# Antibody Fv edits against a VapC family toxin

The target is a type II toxin-antitoxin system VapC family toxin from Bacteroidota.

Target sequence: MDLLLDTHVLLWYISGNSLIPSKLIQTINDETNKCFISIASIWEIVIKLSLNKLEIKGGFNTIEDFLENNDFELLPIDFEHSKRLLNLELIHRDPFDRMIIVQAQAGNMTIISKDAYFKDYNIQVLW

Starting Fv: VH: EVQLVESGGGLIQPGGSLRLSCAASGLTLSRYAMHWVRQAPGKGLEWVSVLSSGGRTNYADSVKGRFTISRNNSKNTLYLQMNSLRAEDTAIYYCARFRRIALRSWGQGTLVTVSS VL: DIQMTQSPSSVSASVGDRVTITCRASQGIGYFLAWYQQKPGKAPQLLIYAGRFLQSGVPPRFSGSGSGTDFTLTITSLQPEDFASYYCQQNYNISRFTFGGGTKVEIK

Here is the predicted structure of the unmutated complex.
Amino acid sequence: MDLLLDTHVLLWYISGNSLIPSKLIQTINDETNKCFISIASIWEIVIKLSLNKLEIKGGFNTIEDFLENNDFELLPIDFEHSKRLLNLELIHRDPFDRMIIVQAQAGNMTIISKDAYFKDYNIQVLW
Amino acid sequence: EVQLVESGGGLIQPGGSLRLSCAASGLTLSRYAMHWVRQAPGKGLEWVSVLSSGGRTNYADSVKGRFTISRNNSKNTLYLQMNSLRAEDTAIYYCARFRRIALRSWGQGTLVTVSS
Amino acid sequence: DIQMTQSPSSVSASVGDRVTITCRASQGIGYFLAWYQQKPGKAPQLLIYAGRFLQSGVPPRFSGSGSGTDFTLTITSLQPEDFASYYCQQNYNISRFTFGGGTKVEIK
């Protein structure tokens, strides 16, 4: 499977947080699965850090180290994603999550997220 | 099938230099964090060094300044350059691939003996 | 460095026995712990990742538990092929791994 983690799942995974269900930890760690992170999640993290609404042990750069060492692919935003976003139904208002949705649709990826709003779209969601 | 094959071990005198190689097949080595782990005769495993997919390196304190990890992507080969060798560097040296929070693939190792 | 204290250093047991190996980290490491099995004359092999999940092909008599600082590997019916050394390893510090001292399991 091609797995796209949302921002909260990324942060829980890199901190070793048990809030992620055991079966999803197994799924993420399955060598047959490819794992992706949107640049939109990184942008959301930067905003929260700059506003002092988030703290990361070891600092922001630990995210890059983690992705590189664990074979996670960072997804850029392209013009096609923006076109899809223009037509995306306004069920969910968070702009970062909306980008994650259109990227998952474009790449035929499965989203890993606790957020129930993702299930309101035509995408595969695991929790 | 993933295979990691170490070579370049042998007998060397203290103060000498040796370069170990780890040839990879069934994977693109530059995509992964690659490690060297050693095991002295009758002893446990000791982590030695890492080269991340992004090219960042780190070393155990016991080898820092003497050992250098590197790779040649066109040859799909990892290296460990060992300088100023000491008797306590005597060990089997393994290369290993890290992915998704574990060292998941290991070579069979190459023996380095440092003795006068 | 994160110190990994593994005990016992060795154990002698009979086929069918339950064997328990412990590993303690000098600080919280979340679930970033792996267990490796090394049979005599062979390279190490991954046994358990994330403290408790079996690697593909590992028999169900092996189990792992714990998180944070205290971790346990259990073999619930020792078999002759389980004669090996076992190592815990933290990967919480992604750029600087450490191993436990190892446990040699000997079959009587």

All structures and outcomes here are computational predictions for the binding interface, not measurements. Numbering is sequential along each chain; binder residues carry VH or VL, and target residues have no prefix.

## VL Tyr31Arg + VL Ile94Pro

This candidate is predicted to impair binding relative to the starting design, which remains the working design. VL Tyr31 hydrogen-bonds to the Tyr13 backbone and packs against Gly16 and Ile25, whereas arginine only grazes Gly16 and Ser18. VL Pro94 keeps the Asn69 contact, adds a hydrogen bond there and reaches Asp65. Losing the aromatic ring is the likelier cost, although neither edit is isolated.

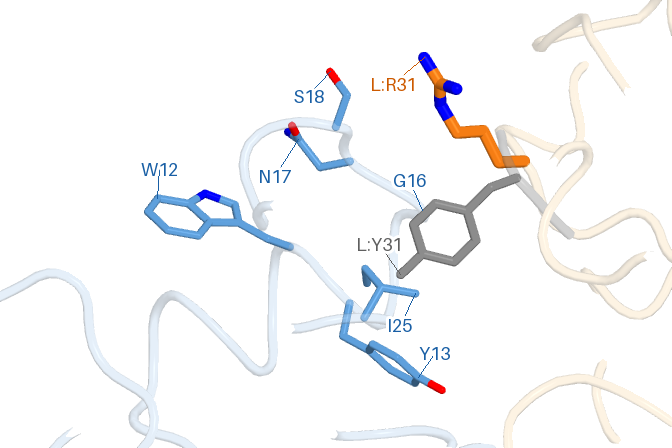
VL Tyr31Arg near Tyr13, Gly16, Ser18 and Ile25, with the old side chain gray, the new one orange and target residues blue. Only one of the repeated predictions is pictured each time, with dashes for its possible hydrogen bonds; the text follows the consensus of the predictions, so the two can differ.

## VL Phe32Tyr

Predicted binding is impaired by VL Phe32Tyr, and the edit is dropped. Phenylalanine lies against Ile14, Ser15, Gly16 and Phe66. Tyrosine gains a hydrogen bond to the Ile14 backbone but packs only against Phe66, suggesting that its extra hydroxyl prevents a close fit.

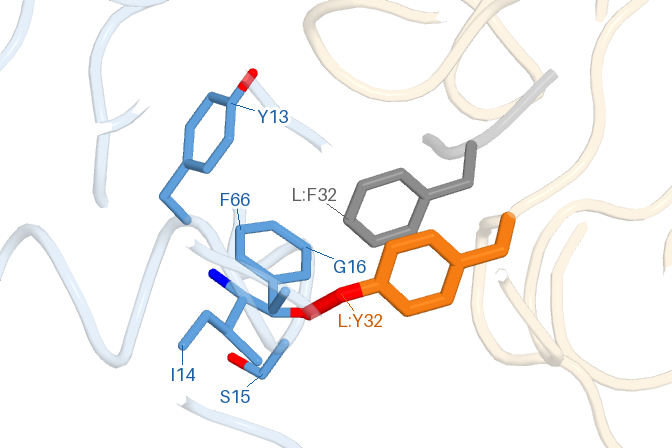
VL Phe32Tyr beside Ile14, Ser15, Gly16 and Phe66.

## VH Arg56Ile

VH Arg56Ile leaves predicted binding essentially unchanged and is not kept. Salt bridges to Asp65 and Glu68 disappear, and isoleucine finds no stable partner. These charge pairs apparently contribute little, perhaps because water competes for them.

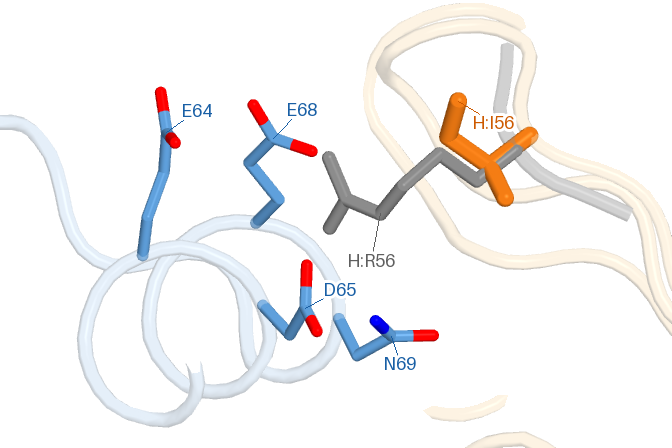
VH Arg56Ile near Glu64, Asp65 and Glu68.

## VH Arg100Asn + VL Tyr31Arg

Together, these edits are predicted to impair binding severely, and both are discarded. In the working design, VH Arg100 hydrogen-bonds to the backbone of Ile28, Asn33, Asn70 and Asp71, forms a salt bridge with Asp71, and packs against Asn29, Cys35 and Phe72. The candidate cannot be placed reliably on the target, so its contacts are unknown. A short, neutral asparagine probably cannot sustain this network, but VL Tyr31 is lost too.

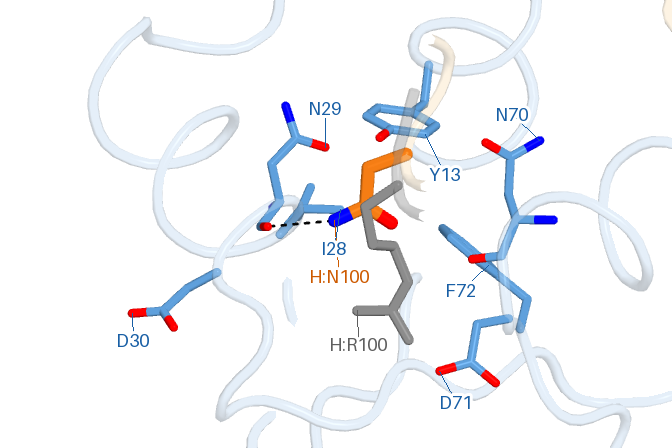
VH Arg100Asn with Ile28, Asn29, Asn70, Asp71 and Phe72.

## VH Gly54Pro

No appreciable change in binding is predicted for VH Gly54Pro, so glycine stays. Proline turns a marginal contact with Glu68 into packing, while neighboring VH Ser53 loses its hydrogen bond to the Glu68 backbone. The gain and loss may cancel.

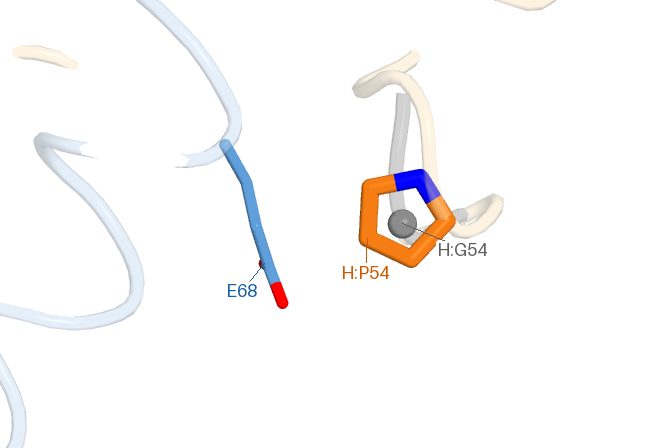
VH Gly54Pro next to Glu68.

## VH Ser52Gly + VH Gly54Ser

This pair is neutral for predicted binding and is not adopted. VH Ser52 only brushes Glu68 and Asn69, so glycine gives up little. VH Ser54 adds a hydrogen bond to Glu68, which may be worth little more than the bond to water it would replace.

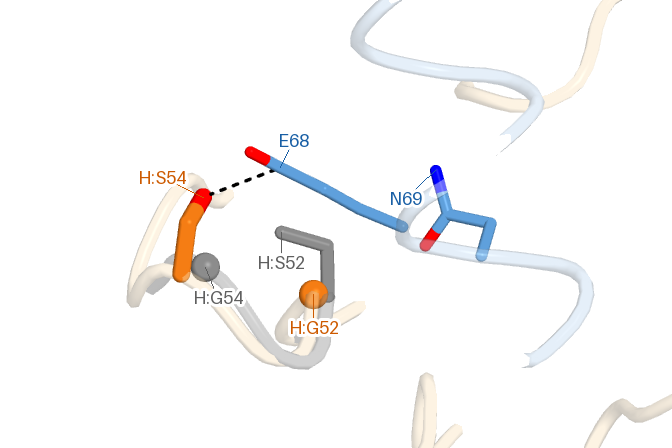
VH Ser52Gly + VH Gly54Ser near Glu68 and Asn69.

## VH Ser53His + VL Phe53Arg

The combination is predicted to impair binding and is set aside. VH His53 packs against Glu68 but loses serine's hydrogen bond to that residue's backbone. VL Phe53 rests on the helix bearing Ser22, Ile25 and Gln26; arginine instead packs against Gly16 and Ile25 and bonds to the Tyr13 and Asn17 backbone. Those bonds may not repay the lost ring packing, though either edit could be responsible.

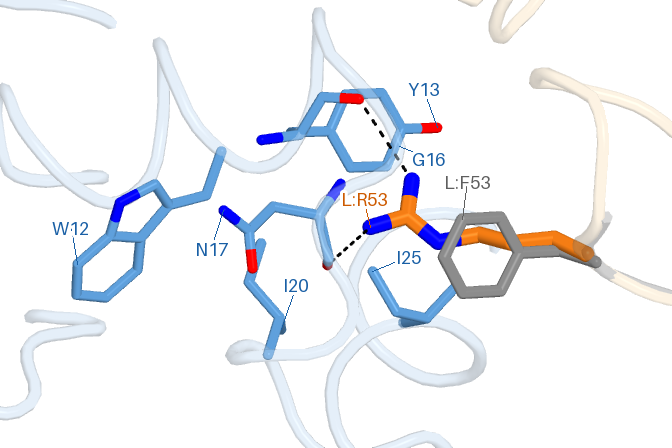
VL Phe53Arg near Tyr13, Gly16, Asn17 and Ile25, with the old binder overlaid on the new pose.

## VH Gly54Thr + VL Phe53Tyr

Predicted binding holds steady with these edits, and neither is retained. VH Thr54 packs against Glu68 and hydrogen-bonds to it, again without an overall gain. VL Tyr53 loses Gln26 but preserves packing on Ser22 and Ile25, which may be the ring's main role.

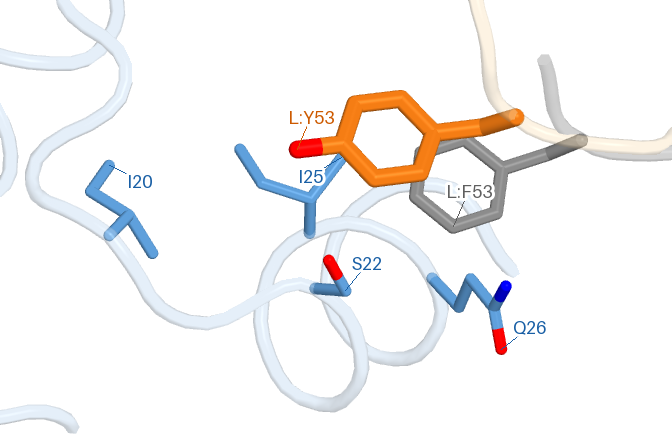
VL Phe53Tyr beside Ser22, Ile25 and Gln26.

## VH Phe98Leu + VL Phe53His

This candidate is predicted to bind about as well as the working design, which stays in place. VH Leu98 packs against Asn69 as phenylalanine does, and VL His53 keeps Ser22 and Ile25 while losing Gln26. Elsewhere, VH Arg31 loses its salt bridge to Asp71 and VH Ser52 gains a hydrogen bond to Glu68. Both edited positions seem tolerant of side chains that preserve their main packing.

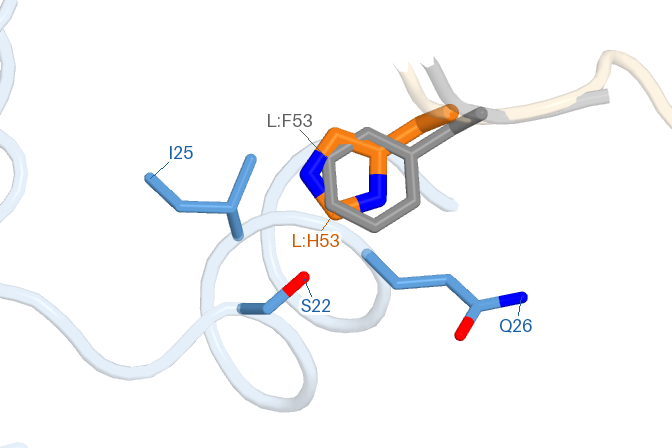
VL Phe53His beside Ser22, Ile25 and Gln26.

## VH Arg99Ser + VL Ile94Pro

This pair is predicted to improve binding and becomes the working design. Serine keeps VH Arg99's packing on Asp71 but gives up the salt bridge there and the contacts with Glu31 and Asn33. VL Pro94 extends packing from Asn69 to Asp65 and Phe66, while VH Ser52 and VH Ser53 gain hydrogen bonds to Glu68. A closer fit along this helix may outweigh the lost arginine contacts. Neither edit can take sole credit, and the same proline appears in the unfavorable first candidate.

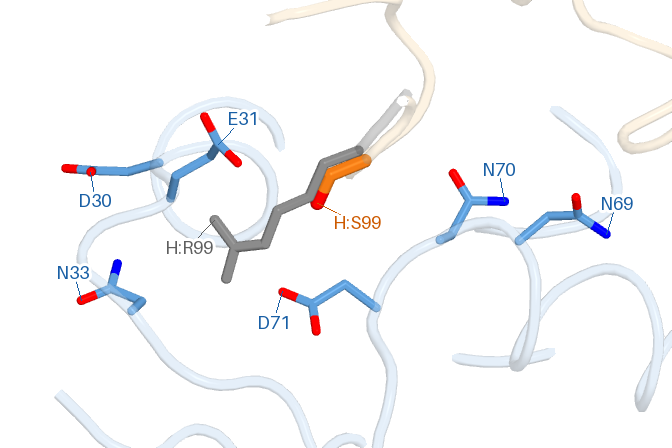
VH Arg99Ser near Glu31, Asn33 and Asp71.

## VH Ser53Asn + VH Ile101Leu

These edits make no clear difference to predicted binding and are not carried forward. VH Asn53 preserves the hydrogen bonds to the Glu68 backbone and adds packing. VH Leu101 trades Asn29 for Tyr13 while keeping Phe66 and its main-chain bond to Asn70, so the two aliphatic side chains appear similarly suited.

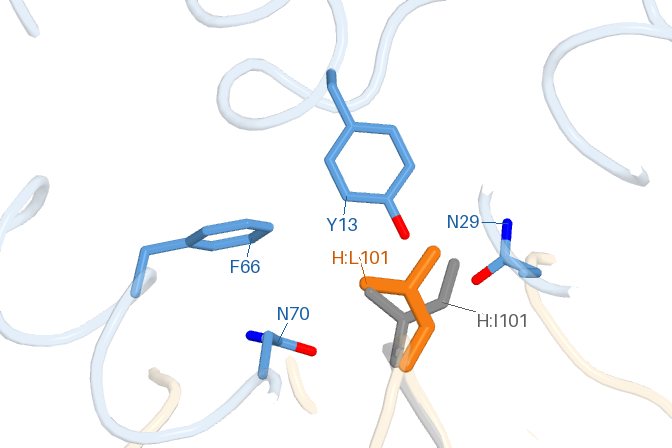
VH Ile101Leu among Tyr13, Asn29, Phe66 and Asn70.

## VL Phe32His

An improvement in binding is predicted for VL Phe32His, which joins the working design. Histidine still packs against Ile14 and Phe66, and it adds hydrogen bonds to the backbone of Tyr13, Ile14 and Gly16. Neighboring VL Tyr31 shifts its hydrogen bonding from Tyr13 to Gly16, and VH Ile101 gains packing on Tyr13. Helix ends often expose unpaired backbone groups, and a compact polar ring seems to satisfy these without the loss of fit seen with tyrosine.

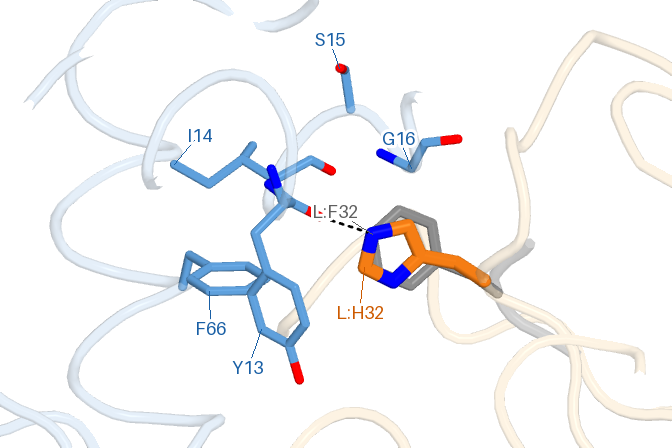
VL Phe32His beside Tyr13, Ile14, Gly16 and Phe66.

## VH Val50Gly + VL Tyr49His

Together, these edits are predicted to improve binding, and both enter the working design. At framework position VL 49, histidine keeps tyrosine's packing on Asn29 and adds a hydrogen bond to it. VH Val50 makes only a faint contact with Asn69, and glycine makes no lasting one. Packing on Phe66 passes from VL Pro94 to VH Ile101. The new bond is a plausible source of the gain, but the room freed by glycine could also matter.

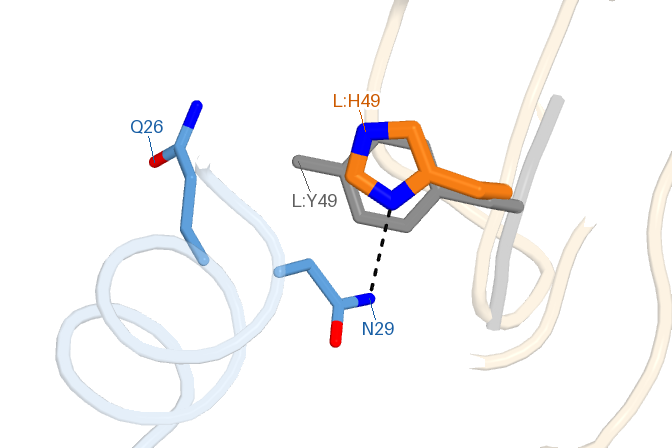
VL Tyr49His near Gln26 and Asn29.

## VH Arg104Gly + VL Tyr31Arg

Predicted binding is sharply impaired by this pair, so the working design stands. Glycine loses VH Arg104's hydrogen bond to the Asn29 backbone and its packing on Glu31. VL Arg31 touches Ser18 but abandons tyrosine's contacts with Gly16, Asn17 and Ile25. VH Arg100 also loses hydrogen bonds to Asn70, suggesting a wider disturbance that cannot be assigned to either edit alone.

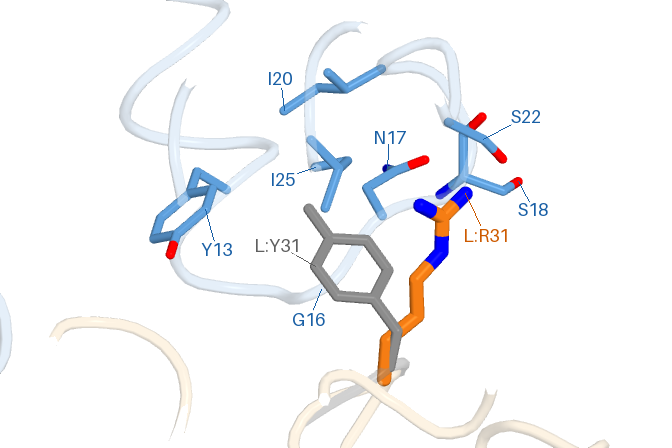
VL Tyr31Arg near Gly16, Asn17, Ser18 and Ile25.

## VH Arg56Gln

VH Arg56Gln has little effect on predicted binding and is not kept. In the current working design, arginine forms salt bridges with Glu64 and Asp65; glutamine offers only a hydrogen bond to Asp65. As with isoleucine, the positive charge appears dispensable.

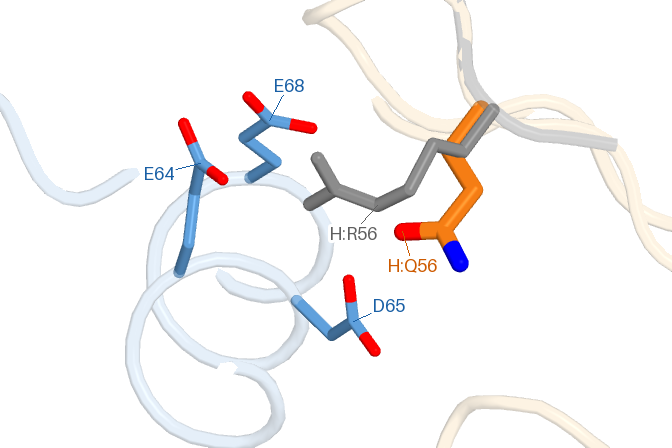
VH Arg56Gln near Glu64, Asp65 and Glu68.

## Final design

The best design carries VH Val50Gly + VH Arg99Ser + VL Phe32His + VL Tyr49His + VL Ile94Pro. It is predicted to bind far better than the starting design, with a confidently modelled interface.

Final Fv: VH: EVQLVESGGGLIQPGGSLRLSCAASGLTLSRYAMHWVRQAPGKGLEWVSGLSSGGRTNYADSVKGRFTISRNNSKNTLYLQMNSLRAEDTAIYYCARFSRIALRSWGQGTLVTVSS VL: DIQMTQSPSSVSASVGDRVTITCRASQGIGYHLAWYQQKPGKAPQLLIHAGRFLQSGVPPRFSGSGSGTDFTLTITSLQPEDFASYYCQQNYNPSRFTFGGGTKVEIK

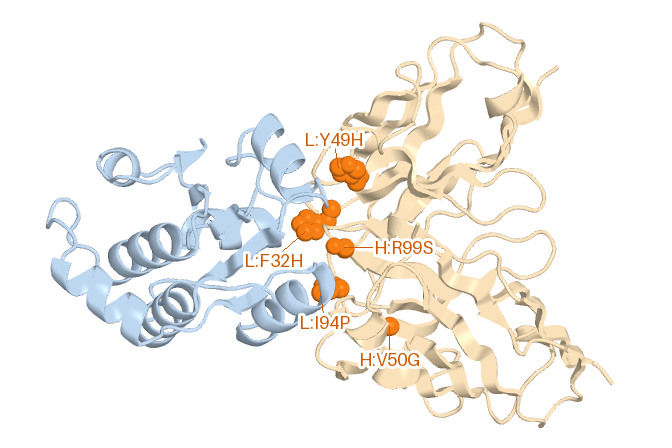
The final complex, with the target pale blue, the binder pale orange and side chains that differ from the start shown as orange spheres.

## What the predictions favor against this target

The predictions favor a CDR-H3 that keeps a long, cationic arginine at VH 100, reaching Asp71 and the nearby backbone. Beside it, isoleucine or leucine at VH 101 covers Tyr13 and Phe66, and VH Arg104 meets Asn29 and Glu31. Both arginines are best preserved, although each is replaced only alongside another edit.

On VL, the predictions favor rings: tyrosine at 31 against Gly16 and Ile25, histidine at 32 for the backbone of Tyr13, Ile14 and Gly16, and an aromatic side chain at 53 over Ser22 and Ile25. VL Phe32His is the only gain traced to a single edit. VL His49 at Asn29 is supported in combination with VH Gly50, and VL Pro94 at Asn69 in combination with VH Ser99.

The choices to avoid are tyrosine at VL 32 and, on evidence from paired edits, arginine at VL 31 or VL 53. Charge at VH 56 and extra contacts from VH 54 to Glu68 bring little predicted benefit. Overall, the predictions favor hydrogen bonds that preserve close packing over added charge at this acidic surface.